Client: How does a binder grip a helical surface where hydrophobic side chains lie among polar and charged ones? It has to cover the former without stranding the latter away from water. My target is a MalT-like TPR region domain-containing protein from Hungatella hathewayi, and the design is an 82-residue minibinder.

Target sequence: MSLSNRLIQQYQNSMTTNHSVFREVLKMTEECLTLAEHEFEKKGAVYMSLGNLYVTVEDWKKALEYFKLAKKQFTISNSRYLESAEMAIGIYENY

Starting binder: MELLTLESIVRLIREVLEAAGQEHLLDKIVKIIKKQMKKEEVDFKELTEDITEVLKDKLSKKSIRNIIAYAYVFLQLYKAFN

Folding the sequences together gives this model.
């Protein structure tokens, strides 16, 4: 395999691996949501995680949606993480 | 049910590093994650700076961003559920 073909293959492998990792982390993170059902602080953390995961696949609309859900939970819980959710919203709201 | 554990996230980050031919950097990334596990709360700026310093010039900016995101997801959930 030539050097040029090797670089193309490495790029394709990275794309495939990133999508595979995203799906595995997403599944595990969504399972945490069921464990956090009645705890605003934990639910907010799961929503922040989902937002950050959708950033890895450049789904800016879903990422923003989850950051807003995290802010809602952290507001109710009076969380020290409220500012982190607000920062994430500010970053991605115009994407 | 498979919960997101340190072992799980290390395995997944290993896969990303292997795809880029950089598996040898895994131990440094794991040390950075363990440092944040010891803190009362996750320092995202520090996490970002530490991981970026290890991986700059070795991986693309997108790959570095994604590794940081996977580490941060684990750390946030670790803090929330522990």

Consultant: The structures and binding outcomes here are all computed, with no measurements behind them. In the starting model, the binder's fourth helix lays Y70, V73, L77 and F81 along the target, while its first helix lies against target T17, V21 and E24. This design is our first baseline.

Client: Before I order I9L+E15D+A20P, does it hurt binding?

Consultant: Yes, predicted binding suffers. Binder D15 packs against target T17, where E15 sat near the like-charged target E24. But L9 loses a faint contact with target V25, and binder R65 and Y70 lose hydrogen bonds to the target backbone. Proline may also disturb the first helix, though no substitution can be blamed alone.

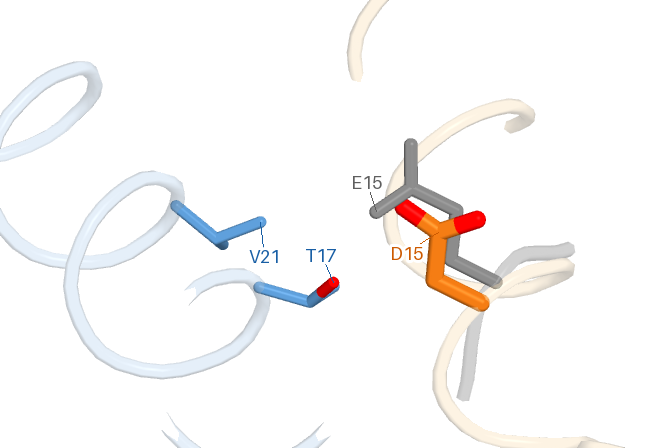
E15D near target T17 and V21, with the old binder laid onto the new pose, the old side chain gray, the new one orange and target residues blue. These views use one predicted model apiece and draw its polar contacts as dashes; the text follows the consensus of the predictions, so the two can differ.

Client: Does E40W+L77F+F81V make it bind better?

Consultant: No, it is predicted to bind far worse, with no reliable docking. In the baseline, binder E40 pairs with target R80, L77 fits against target T29, V46 and S49, and F81 covers the patch around target C32. Enlarging one hydrophobic residue while shrinking the next plausibly spoils the fit.

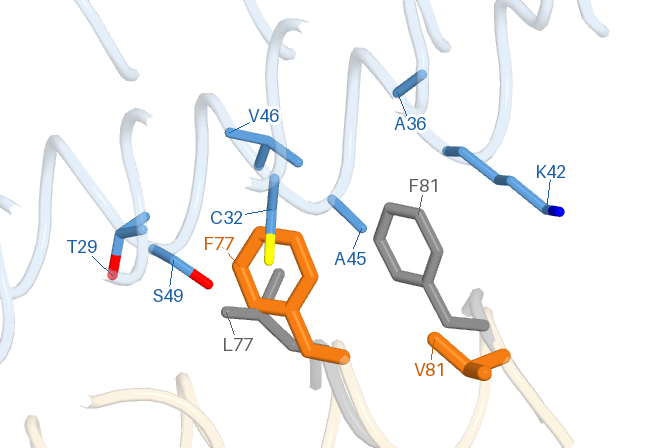
L77F and F81V laid onto the baseline pose, near target T29, C32, K42 and V46.

Client: Is L4Y+K62Y+N66D a gain or a loss?

Consultant: A loss, by the prediction. Binder Y4 still meets target M28, and D66 still meets target T56. However, Y62 gives up the salt bridge to target E58 and finds no lasting replacement. Removing a positive charge and adding a negative one near that glutamate may be the cost.

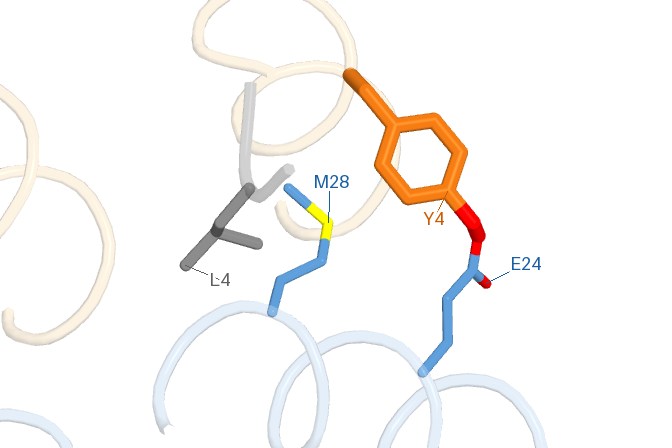
L4Y beside target E24 and M28, with the old binder laid onto the new pose.

Client: Would E15I+N66Y+V73L be worth keeping?

Consultant: No, computed binding declines sharply. Binder I15 reaches target Y11, Y66 hydrogen-bonds to target E58, and L73 adds target N52 to its neighbours. Yet the binder shifts, and its R65 loses both target E58 and the hydrogen bond to V55. The bulkier residues may make their contacts by displacing it.

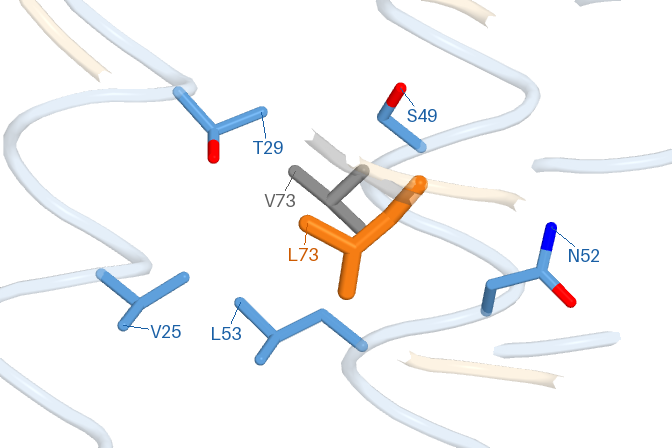
V73L among target V25, T29, S49, N52 and L53.

Client: Before I order E2R+Y70W+V73E, will binding suffer?

Consultant: Yes, severely in the model, which finds no dependable pose. Binder E2 only grazed the target, but Y70 sat against target V21, L53 and T56, and V73 against target S49 and L53. Tryptophan may crowd that space, and glutamate would probably bury an unpaired charge.

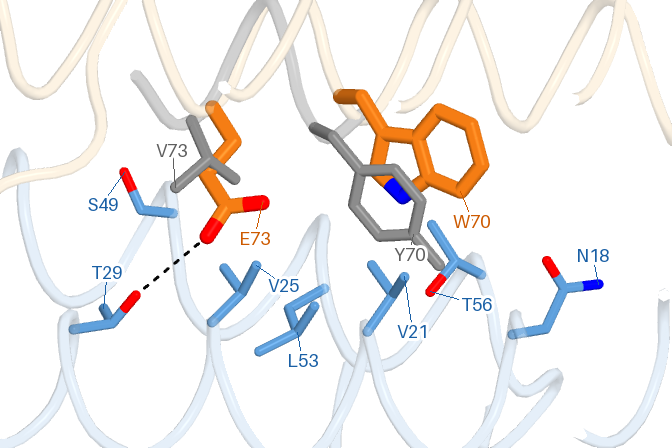
V73E and Y70W near target N18, V21, S49 and L53.

Client: Does E2F+Y70G improve binding?

Consultant: No, the prediction is far worse. Binder F2 merely brushes target C32 and L35. G70 surrenders the tyrosine's hydrogen bonds to target N18 and nearly all its packing, and the binder moves. Glycine likely leaves a cavity, and it also tends to weaken helices.

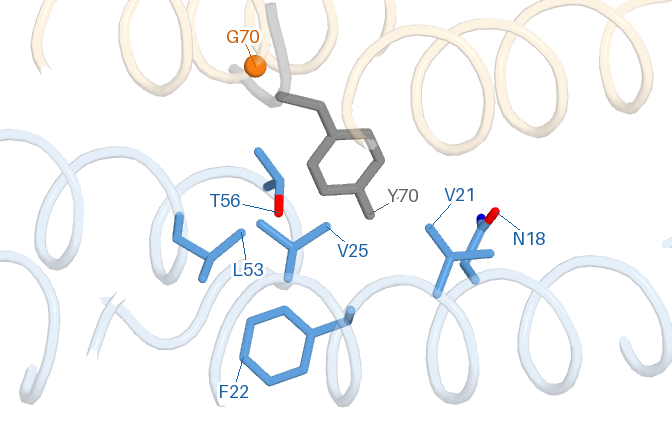
Y70G facing target N18, V21, L53 and T56.

Client: How would you call Y72W+A80D+F81L, gain or loss?

Consultant: A large predicted loss. Binder W72 extends from target N52 to M48, S84 and M87, but D80 lands near the negative target E41. Binder L81 keeps only target C32 and K42, letting go of L35, A36 and V46. Charge repulsion and thinner packing could both outweigh the tryptophan's reach.

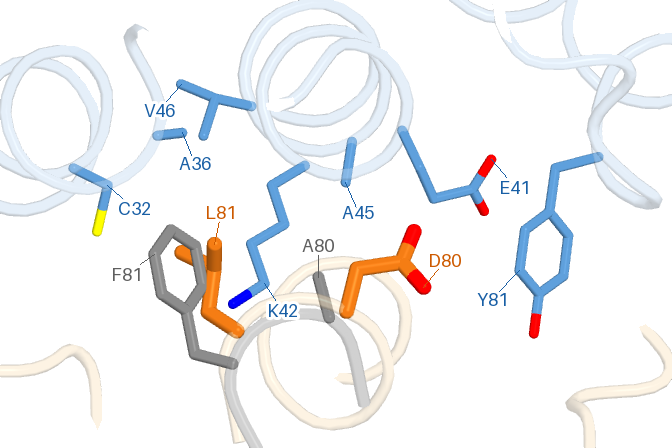
F81L and A80D near target C32, E41, K42 and V46.

Client: If I adopted I9A+F81Y, would it earn its place?

Consultant: No, modelled binding falls. Binder A9 drops a marginal contact with target V25. The new tyrosine hydrogen-bonds to the backbone of target C32 but stops packing against C32, L35 and A36. I infer that a hydroxyl pulls the ring away from a patch better served by plain hydrocarbon.

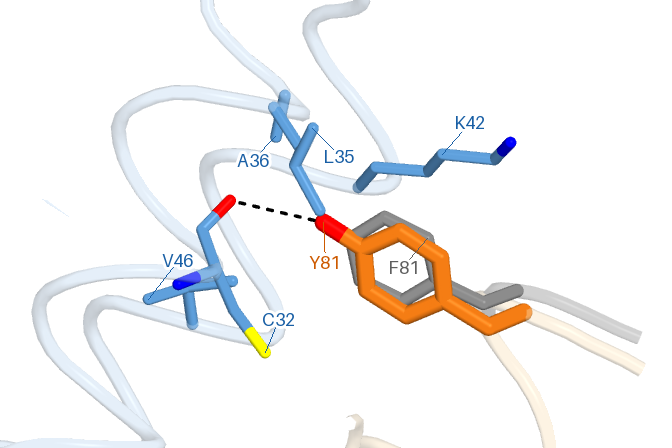
F81Y beside target C32, L35, A36, K42 and V46.

Client: Is there any harm in ordering V16T+N66L+Y70H?

Consultant: Yes, predicted binding drops steeply, and no pose is trustworthy. Binder V16 and Y70 both covered target V21, and both become more polar, which may leave that valine poorly matched. L66 replaces an asparagine that rested on target T56, and its share is unknown.

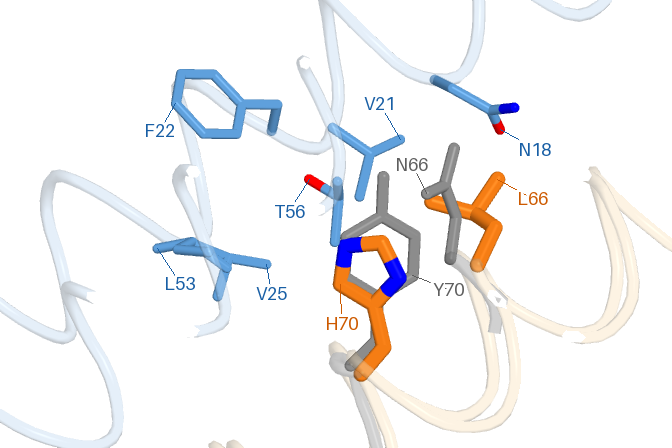
Y70H and N66L near target N18, V21, L53 and T56.

Client: Does L3V+Y70V bind more tightly?

Consultant: No, it is expected to bind worse. Binder V3 loses a light touch on target M28. V70 contacts only target V25, where the ring spanned V21, L53 and T56. Binder S63 and N66 pick up hydrogen bonds to target N18, but these apparently cannot make up for the missing bulk.

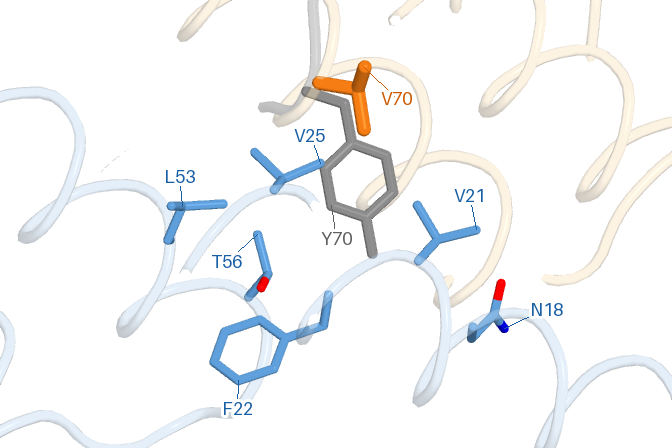
Y70V among target N18, V21, V25, L53 and T56.

Client: Which way does E40L+E41K+N66E go?

Consultant: Toward a heavy loss, as computed. Binder E40 and E41 both formed salt bridges with target R80. Now L40 has no stable partner, and K41 lies against target R80 and Y81, bringing positive charges together. Binder E66 stays on target T56. The lost pairing is a plausible cause, though it isn't isolated.

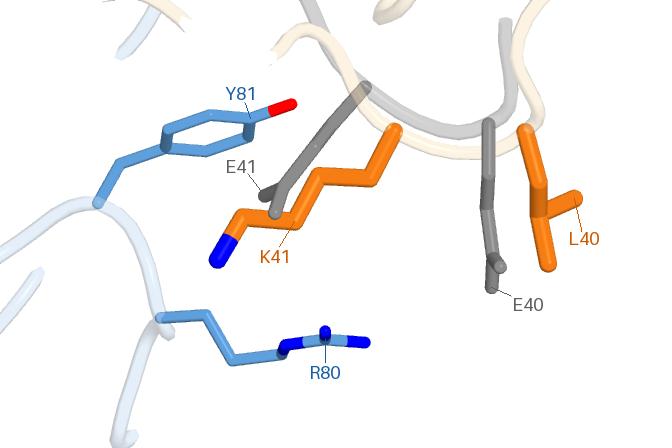
E41K and E40L beside target R80 and Y81.

Client: Would L12M+R65K+Y70H be worth adopting?

Consultant: No, predicted binding declines greatly, without a credible pose. Binder L12 had packed against target V21 and E24, and R65 had held target V55 and E58. Both mutants carrying Y70H dock unreliably, which casts suspicion on the small polar ring, although each has other substitutions.

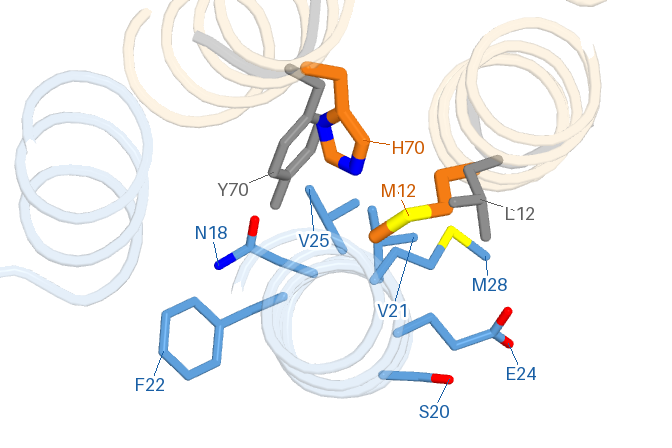
L12M and Y70H laid onto the baseline pose, near target N18, V21 and E24.

Client: Before A20N+Y70F goes on the order sheet, does it hurt?

Consultant: No, it is predicted to help, and this mutant becomes the baseline. Binder N20 hydrogen-bonds to target S14, where alanine had no steady contact. F70 gives up the hydrogen bonds to target N18, but keeps V21, L53 and T56 and adds F22. The pocket seems to value a hydrophobic ring more than a hydroxyl, though either substitution could supply the gain.

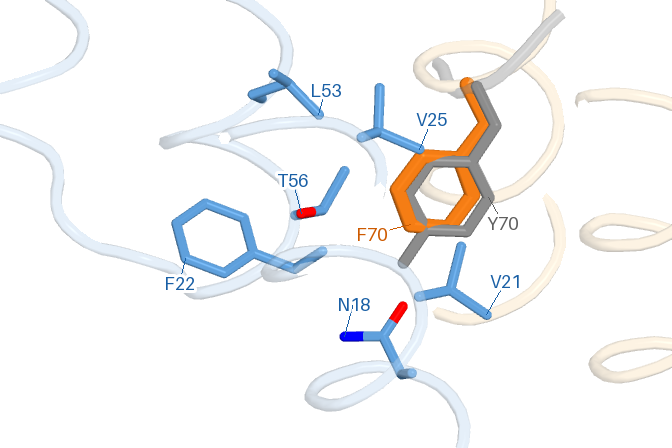
Y70F among target N18, V21, F22, V25, L53 and T56.

Client: Does E40D+N66M+V73L improve on that?

Consultant: No, it binds far worse in the model. Binder D40 only grazes target R80, as E40 does in this baseline. M66 packs against target N18, F22 and T56, but forfeits the asparagine's hydrogen bonds to N18 and T56. Binder L73 moves off target L53 toward V25 and T29. Both V73L mutants fare badly, but both also replace N66, so the causes stay entangled.

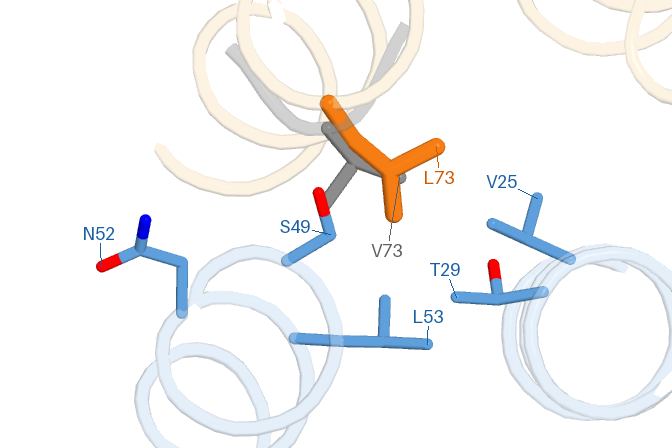
V73L near target V25, T29, S49, N52 and L53.

Client: Do you see L4I+K62E as a gain or a loss?

Consultant: Seemingly a loss, going by the prediction. Binder I4 keeps the contact with target M28. E62 abandons the salt bridge to target E58 and rests against target M15, while binder R65 lets go of target V55. The charge reversal looks the likelier culprit.

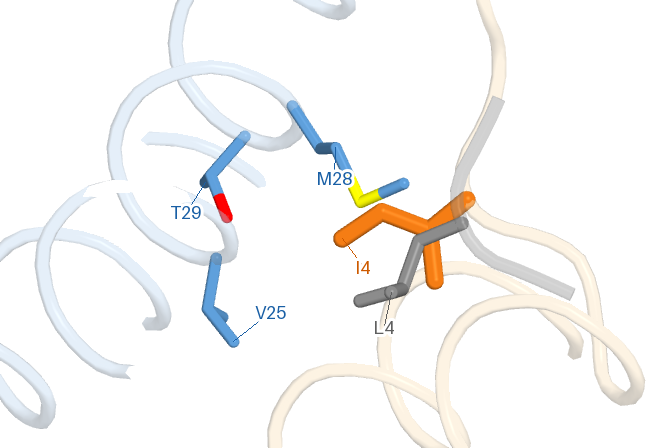
L4I beside target V25, M28 and T29.

Client: Would R65K+A69G+A80V be worth keeping?

Consultant: Yes, predicted binding improves, so these join A20N+Y70F in the baseline. Binder K65 retains the salt bridge to target E58 while releasing V55, so that arginine contact appears dispensable. G69 only skims target T56. Binder V80 adds target A45 to the existing contact with K42, perhaps filling space without aspartate's charge. The credit belongs to the set.

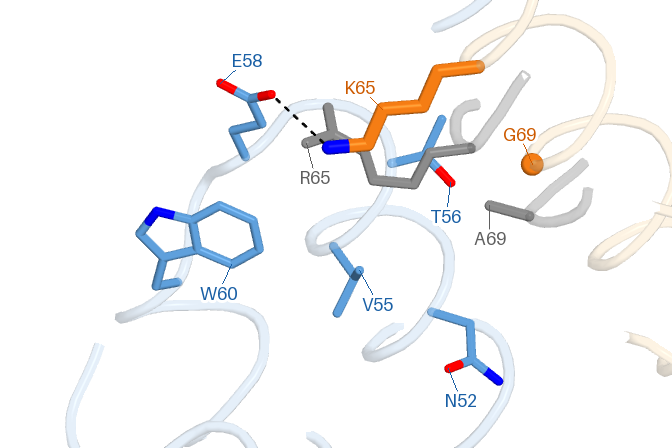
R65K and A69G near target N52, V55, T56, E58 and W60.

Client: Would ordering L3K+R11K cost me any binding?

Consultant: No, it is essentially neutral in the prediction, and the baseline stays. Binder K3 trades packing on target M28 and E31 for a salt bridge with E31, but sits near the positive target K27. Binder K11 loses the bridge to target E24. These effects may cancel, or each may be small.

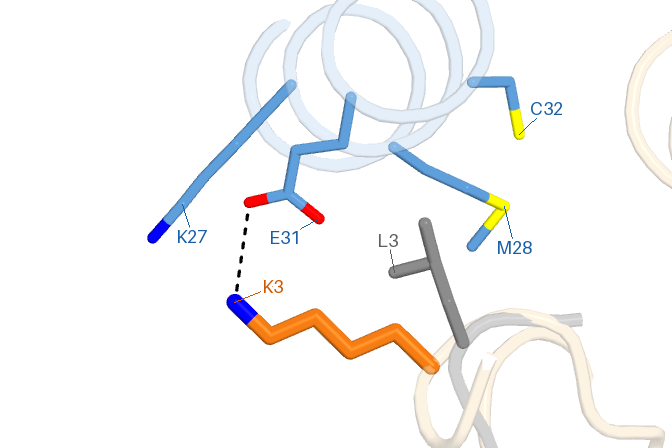
L3K near target K27, M28, E31 and C32.

Client: Which design comes out best overall?

Consultant: The one carrying A20N+R65K+A69G+Y70F+A80V. It has a confidently modelled interface and is predicted to bind far better than the start.

Final binder: MELLTLESIVRLIREVLEANGQEHLLDKIVKIIKKQMKKEEVDFKELTEDITEVLKDKLSKKSIKNIIGFAYVFLQLYKVFN

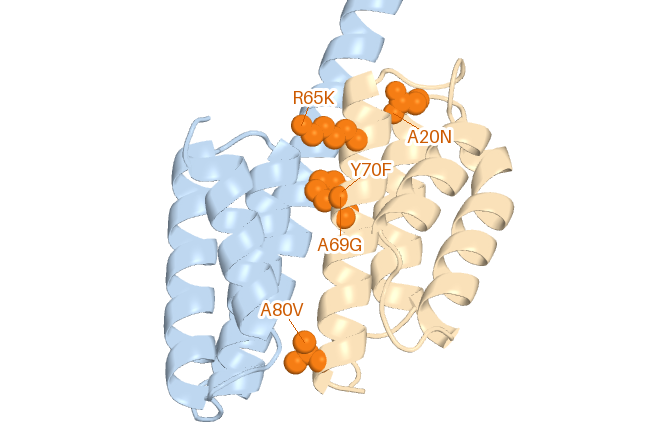
The final complex, with the target pale blue, the binder pale orange and side chains that differ from the start as orange spheres.

Client: So what does this target want from a binder?

Consultant: The predictions favor a closely fitted hydrophobic stripe on the binder's fourth helix. Binder F70 fills the pocket of target V21, F22, V25, L53 and T56. Compact V73 meets target V25, N52 and L53, and L77 lies against target M28, T29, C32, V46 and S49. Binder V80 covers target K42 and A45, and F81 covers target C32, L35, A36 and V46.

Around that stripe they favor a positive residue at binder position 65 for target E58, and hydrogen-bonding side chains: binder N20 for target S14, S63 for target N18, and Q76 for target S49 and N52. The contacts at binder positions 3 and 11 appear more negotiable.

They disfavor small residues or histidine at binder position 70, replacing F81, enlarging or charging V73, and placing like charges by target E41, E58 or R80. Every mutant replacing binder N66 or K62 also fares worse. Since the substitutions come in groups, these preferences are inferences, and a new contact counts for little if it disturbs the fit elsewhere.